Mutating a Minibinder Against a Hydrogenase Maturation Protease

The target was a hydrogenase maturation protease from Chloroflexota, possibly a single domain of it: MGKIRDTEVKKSPRTLILGIGNPILRDDRVGHLLVQILRSRFSGPGIEFQETSKAGLNLAELLAGFDSAIVIDAIQNGGIPGEVYCLKPRAFSSQKANQSDQHRTGLLQALELGKSLGWPMPEDVTIVAIEAEDATSFGEDLTPAVEKAIPVALDKILHLLESRQEQPDETPVKKTRTKQSVAMKSVDFRR

The starting design was a 64-residue minibinder: HYKILLYLINSVIYDLNDIKDIIEEMKKEGDLSPVMREAIRKELKENIKEAIKTIKAIIKVLKQ

Computed backbone of the complex, before any changes:
């Protein structure tokens, strides 16, 4: 007989789309901007949008109670500025601490902290990471390379949202039509 | 207890490092606009408040 847990027996899963970063440090604002764009153009049952510059305990509190999370964050990992990755929290190569690695280390630590405190933490967390060019200078303007990454990042986030609408046990058939074509028509970066 | 305490301590360290990085960048910048100075103050205050909250959580765990 299968187990039924109160934290797992929800008819509509709750997903947090979370933009992490410091909005006064140029490219480190990109997660906040993407959340702002998504909030204005997209909604769905059980989908919530938040922006934060918090880490540790306070980040754990934000994540608690969601079944899944899509975390948008800028990275400085020596890659090509503006590249967009979809990563799992433990897939971070954090052997060498970069300046932006603090956010990703903080996310993993926040998830583990919440679990250690007995909080209902999301089991399905994906990081949409954008390689930053400048995330240390004061300013609200993105660098051109990161600005050009916005459409790619939006597309990846929308794909993740569509794949998370599937019920694991009640819909073994994977024939769900994606909404990406509709969402892509609504995305307009040039105005 | 020790695992939770280490996670909480690391959370304080992250908040303090953010404060340090902001202050170091302020030393490098010449003139900051009044709007940017206020935004920086808000970020510093938020990081300090988060660190204090986490320190209080450490104290609570130690009392158990």

Every structure and binding outcome described here was computed from models, and none was measured.

The site on the target combined helices and loops. At one end, target Leu57, Leu113 and Leu117 offered nonpolar surface to the binder's first helix. At the other, target Ile24 and Phe138 met both binder helices and the loop between them. Target Ser53, Lys54, Asn58 and Glu61 formed a polar stretch along the second helix. Each mutant was built on the best design so far, called the current lead, and compared with it.

1. Mutant N17R/I40L was classified as strongly affinity-reducing in the prediction. Binder Asn17 had only grazed target Gln102, whereas binder Ile40 had rested against target Ile24 and Phe138. The mutant yielded no reliable bound structure, so the loss could not be assigned to either the long, charged arginine or the differently branched leucine. The starting design remained the current lead.

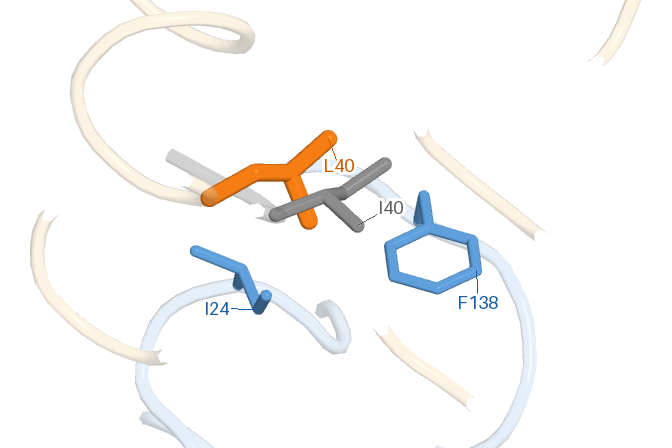
The I40L mutation near target Ile24 and Phe138, with the old side chain gray, the new one orange and target residues blue. Each close-up shows one of several predicted models, with close polar atoms joined by dashes; the text counts only contacts that most of the models share.

2. The E25Y/K53Y mutant's engagement with the target was predicted to fade sharply. Binder Glu25, in the first helix, had lain against target Thr136, Ser137 and Phe138. Binder Lys53, in the second, had hydrogen-bonded to target Asn58 and formed a salt bridge with target Glu61. Tyrosine cannot supply that positive charge, and either ring may have fitted poorly, but the complex was too uncertain to tell. Both mutations were discarded.

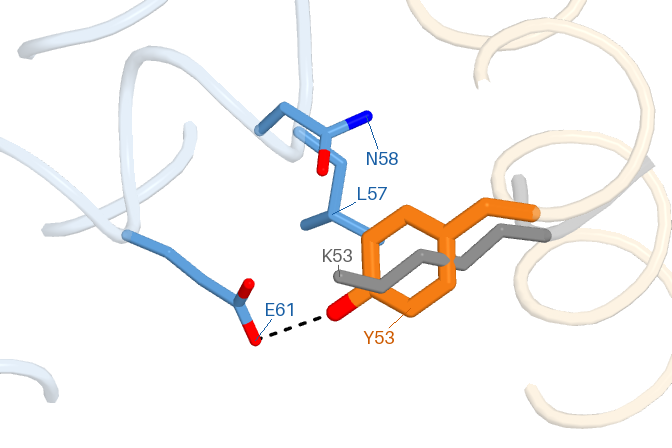
The K53Y mutation with target Leu57, Asn58 and Glu61.

3. For predicted binding, D21N was inconsequential. Neither aspartate nor asparagine at this first-helix position made lasting contact with the target, which probably explains why removing the charge mattered little. Binder Glu25 lost its contact with target Thr136 at no evident cost. The current lead was unchanged.

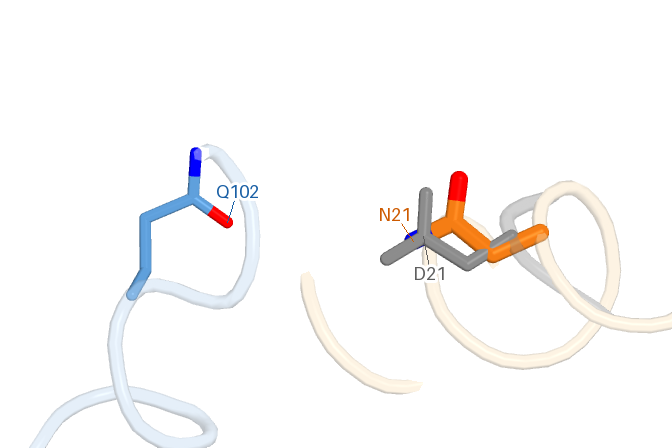
The D21N mutation with target Gln102.

4. Mutant L8M/M26K was predicted to be strongly affinity-reducing. In the first helix, binder Leu8 had nestled against target Leu57 and Leu113, and binder Met26 against target Phe138. Methionine is more flexible than leucine, and lysine brings a charge that is costly to bury. Either could have disturbed the nonpolar packing, but no dependable complex emerged, and the pair was dropped.

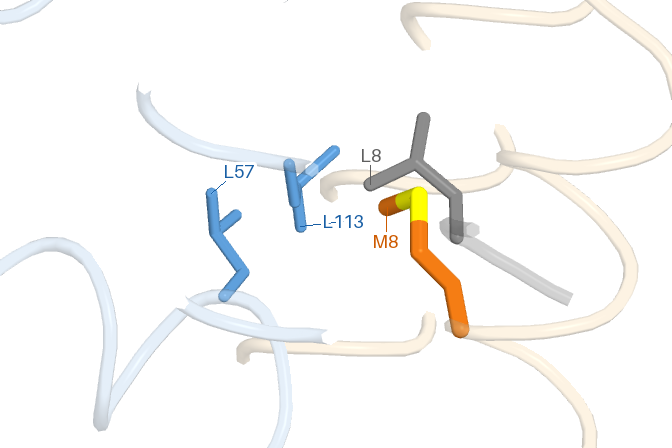
The L8M mutation with target Leu57 and Leu113.

5. With L32W/M36H, modeled engagement fell steeply. Binder Leu32, in the loop, had touched target Phe138, while binder Met36, in the second helix, had touched both that ring and target Ile24. The mutant could not be placed on the target with confidence. A bulky tryptophan and a more polar histidine may have suited this nonpolar cluster poorly, although their effects were not separated. Neither was kept.

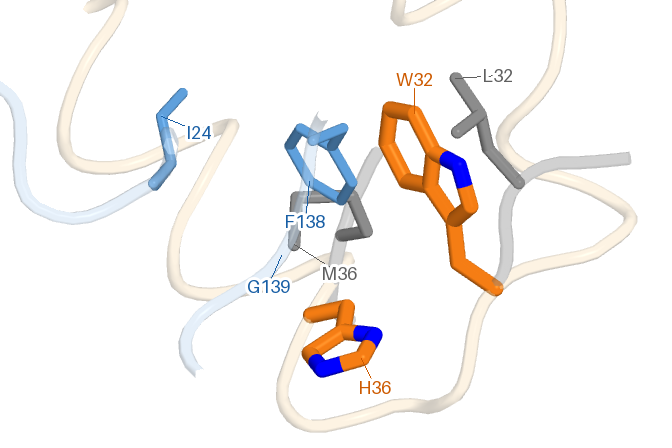
The M36H and L32W mutations with target Ile24, Phe138 and Gly139.

6. For computed binding, S11Y was very harmful. Binder Ser11, in the first helix, had sat against target Gly56 and hydrogen-bonded to the backbone of target Leu57. Such a close approach to the main chain leaves little room, so the tyrosine probably both crowded the interface and removed the bond. No trustworthy bound model was available to confirm this, and serine was retained.

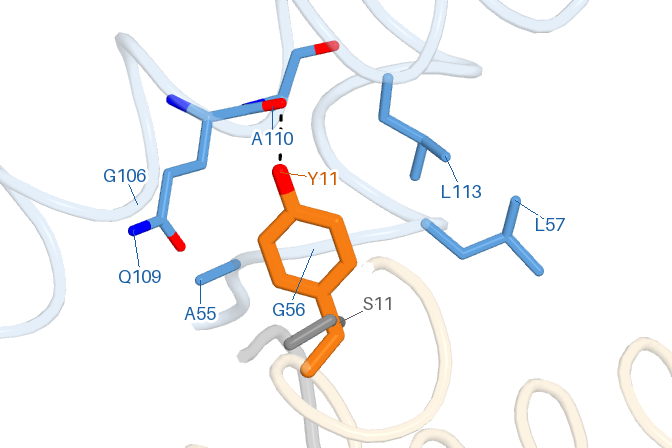
The S11Y mutation with target residues including Gly56, Leu57, Gln109 and Leu113.

7. Mutant A57S was classified as affinity-reducing in the model. Binder residue 57, in the second helix, only brushed target Leu57 as either alanine or serine, so the contacts did not explain the loss. Serine's greater polarity and weaker preference for helices were possible causes. Alanine stayed.

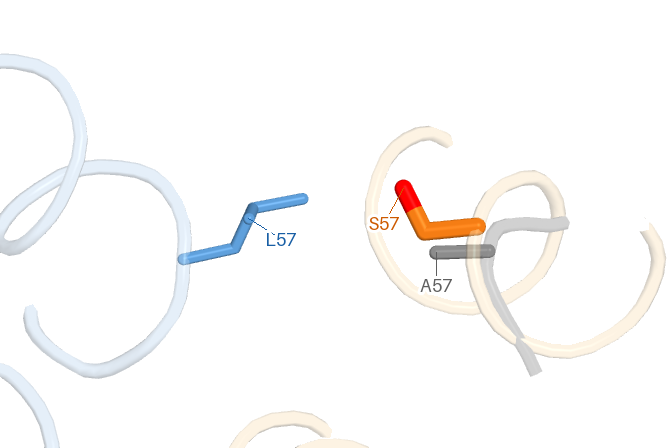
The binder's A57S mutation with target Leu57.

8. The E29H/E50N mutant's predicted engagement remained steady. Binder His29, in the first helix, lay against target Phe138 as the glutamate had. In the second helix, binder Glu50 had contacted target Lys54 and hydrogen-bonded to target Asn58, whereas the shorter Asn50 merely touched Asn58. Binder Glu25 also left target Thr136. The lost contacts appeared dispensable, unless the histidine compensated for them. The mutant was not adopted.

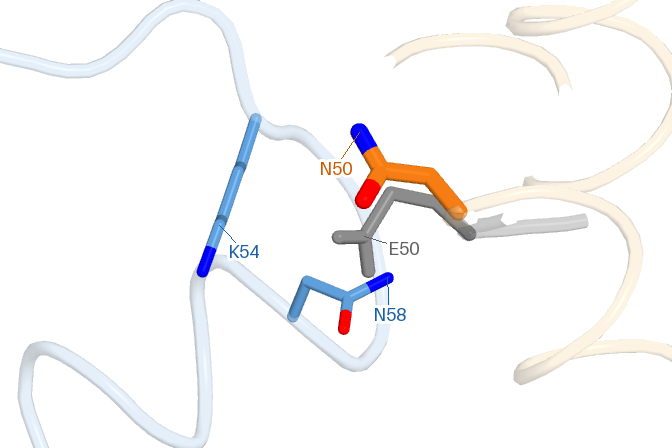
The E50N mutation with target Lys54 and Asn58.

9. For predicted binding, I4T/E50W was beneficial. In the first helix, binder Ile4 had leaned on target Ser116 and Leu117; threonine kept the leucine contact and hydrogen-bonded to the serine. Binder Trp50 gave up the glutamate's hydrogen bond but spread across target Lys54, Leu57, Asn58 and Glu61. Binder Glu43 gained a salt bridge to target Lys54, which binder Asn47 now also touched. Meanwhile, binder Leu8 left target Leu57, and binder Lys53 lost its bond to target Asn58. The new hydroxyl and the broad ring were both plausible contributors. This mutant became the current lead.

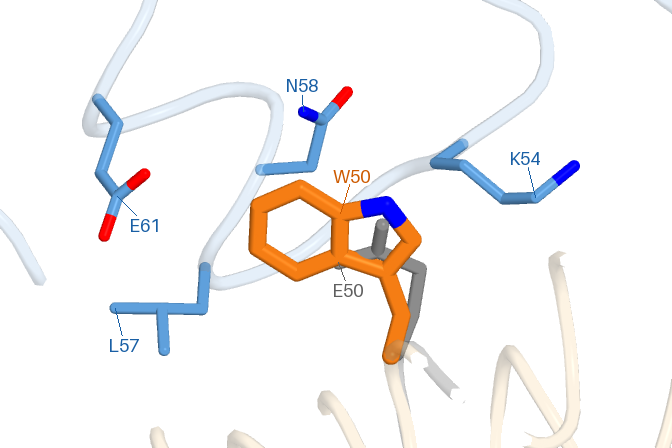
The E50W mutation with target Lys54, Leu57, Asn58 and Glu61.

10. Mutant E25Q was predicted to be affinity-enhancing. Binder Gln25 contacted target Thr136 and Phe138 just as the glutamate had, but binder Glu29, one helical turn away, gained a hydrogen bond to the backbone of target Phe138. Removing one of two neighboring negative charges may have let the other settle against the target loop. E25Q was carried forward.

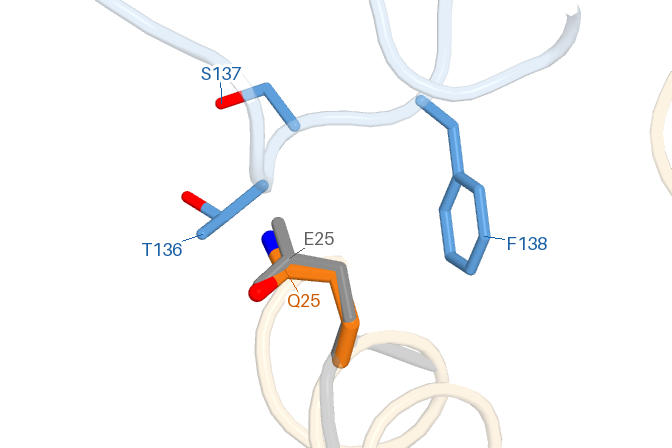
The E25Q mutation with target Thr136, Ser137 and Phe138.

11. With I40L alone, engagement was expected to weaken greatly. Binder Leu40 still touched target Ile24 and Phe138, and binder Gln25 gained a hydrogen bond to the backbone of target Thr136. However, binder Glu29 lost its bond to target Phe138, binder Glu43 left target Ile24, and binder Trp50 left target Lys54. Leucine branches one carbon farther from the backbone than isoleucine, and that difference apparently unsettled the surrounding interface. I40L might therefore have sufficed to cause the loss in mutant 1. Isoleucine was retained.

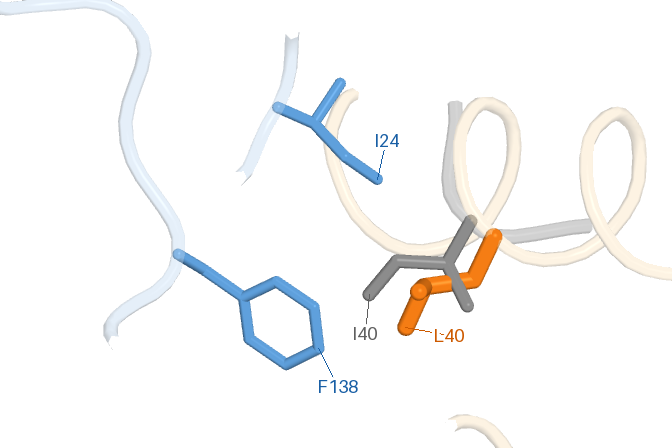
The I40L mutation with target Ile24 and Phe138.

12. For modeled binding, Y7L/N47D was beneficial. In the first helix, binder Leu7 kept the tyrosine's contacts with target Gln109, Glu112 and Leu113. In the second, binder Asp47 replaced the asparagine's hydrogen bond to target Lys54 with a salt bridge. Binder Glu43 added a hydrogen bond to that lysine involving the backbone, while binder Trp50 lost contact with it. Charge pairing was a plausible cause, though a better fit of the leucine could not be excluded. Both mutations entered the current lead.

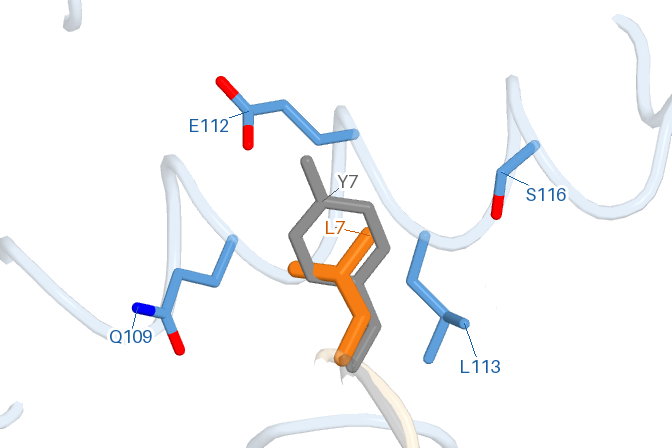
The Y7L mutation with target Gln109, Glu112, Leu113 and Ser116.

13. Mutant L7H/W50N was computed to be affinity-reducing. Binder His7 kept target Glu112 and Leu113 but lost Gln109. Binder Asn50 touched target Lys54 and hydrogen-bonded to target Asn58, but no longer reached target Leu57 or Glu61 as tryptophan had. Binder Lys53 regained its bond to target Asn58, while binder Asp47 lay less closely against target Lys54. The added hydrogen bonds apparently did not repay the lost packing, although the two mutations could not be judged separately. The current lead stood.

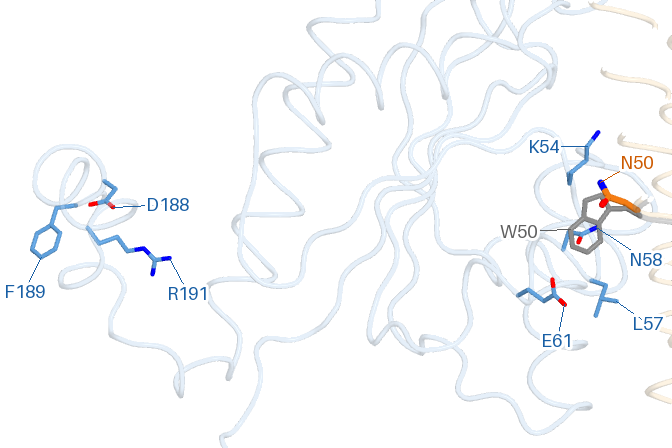
The W50N mutation with target residues including Lys54, Leu57, Asn58 and Glu61.

14. The M36I/L44I mutant's engagement was predicted to hold steady. Binder Ile36 kept the methionine's contacts with target Ile24 and Phe138, losing only Gly139. Binder residue 44, also in the second helix, had no persistent target contact in either form. Preserving nonpolar character seemed sufficient here, but with no gain the mutations were set aside.

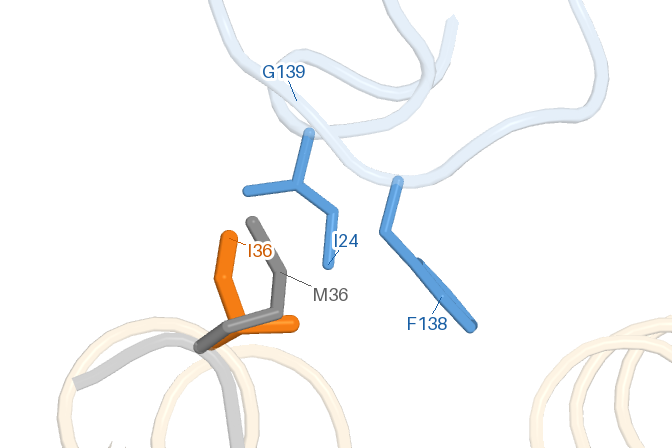
The M36I mutation with target Ile24, Phe138 and Gly139.

15. For predicted binding, Y14A/D47T made little difference. Binder Tyr14, in the first helix, had rested on target Ala55, and alanine made no stable contact. Binder Thr47 still touched target Lys54, with a hydrogen bond in place of the salt bridge. Binder Met36 left target Ile24, and binder Glu43 lost its backbone bond to target Lys54. Unless the effects canceled, neither the ring nor the charge at 47 was essential, which cautioned against crediting the salt bridge alone for mutant 12. The current lead was kept.

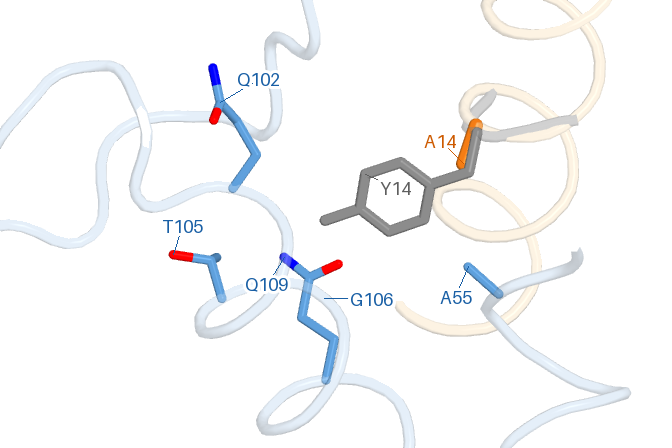
The Y14A mutation with target residues including Ala55, Gln102 and Gln109.

The best design was mutant 12, carrying I4T/Y7L/E25Q/N47D/E50W. It had a confidently modeled interface and was predicted to bind far better than the starting design. Its sequence was: HYKTLLLLINSVIYDLNDIKDIIEQMKKEGDLSPVMREAIRKELKEDIKWAIKTIKAIIKVLKQ

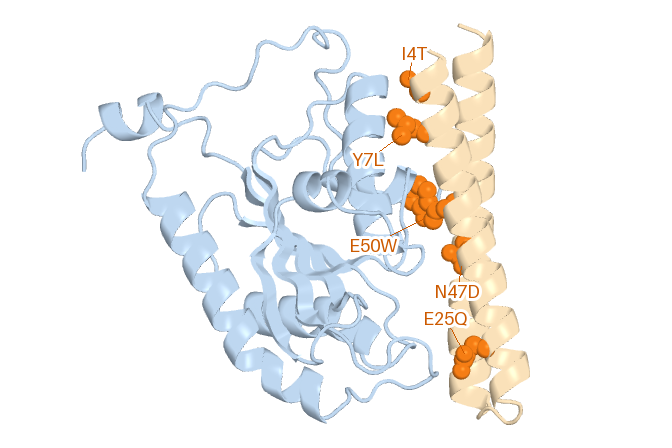
The final complex, with the target pale blue, the binder pale orange and side chains that differ from the start as orange spheres.

For this target, the predictions favored a nonpolar cradle for target Ile24 and Phe138, built from binder Ile22, Met26, Leu32, Met36 and Ile40. Position 40 needed isoleucine rather than leucine, whereas 36 accepted methionine or isoleucine. Beside this cluster, neutral Gln25 was preferred to glutamate. Along the first helix, the models favored small Ser11 against the target backbone, leucines at 7 and 8 against target Leu113, and Thr4 bonding to target Ser116. Along the second, they favored broad Trp50 over target Leu57, acidic or hydrogen-bonding residues at 43 and 47 facing target Lys54, and Lys53 opposite target Glu61. Support for positions 4, 7, 47 and 50 came only from paired mutations, and binder Ile22 and Glu43 were never varied.

The predictions argued against bulk at binder position 11, leucine at 40 and serine at 57. Less certainly, because the mutations came in pairs, they disfavored charged, polar or oversized replacements in the cradle, and trading the packing at 7 and 50 for polar side chains.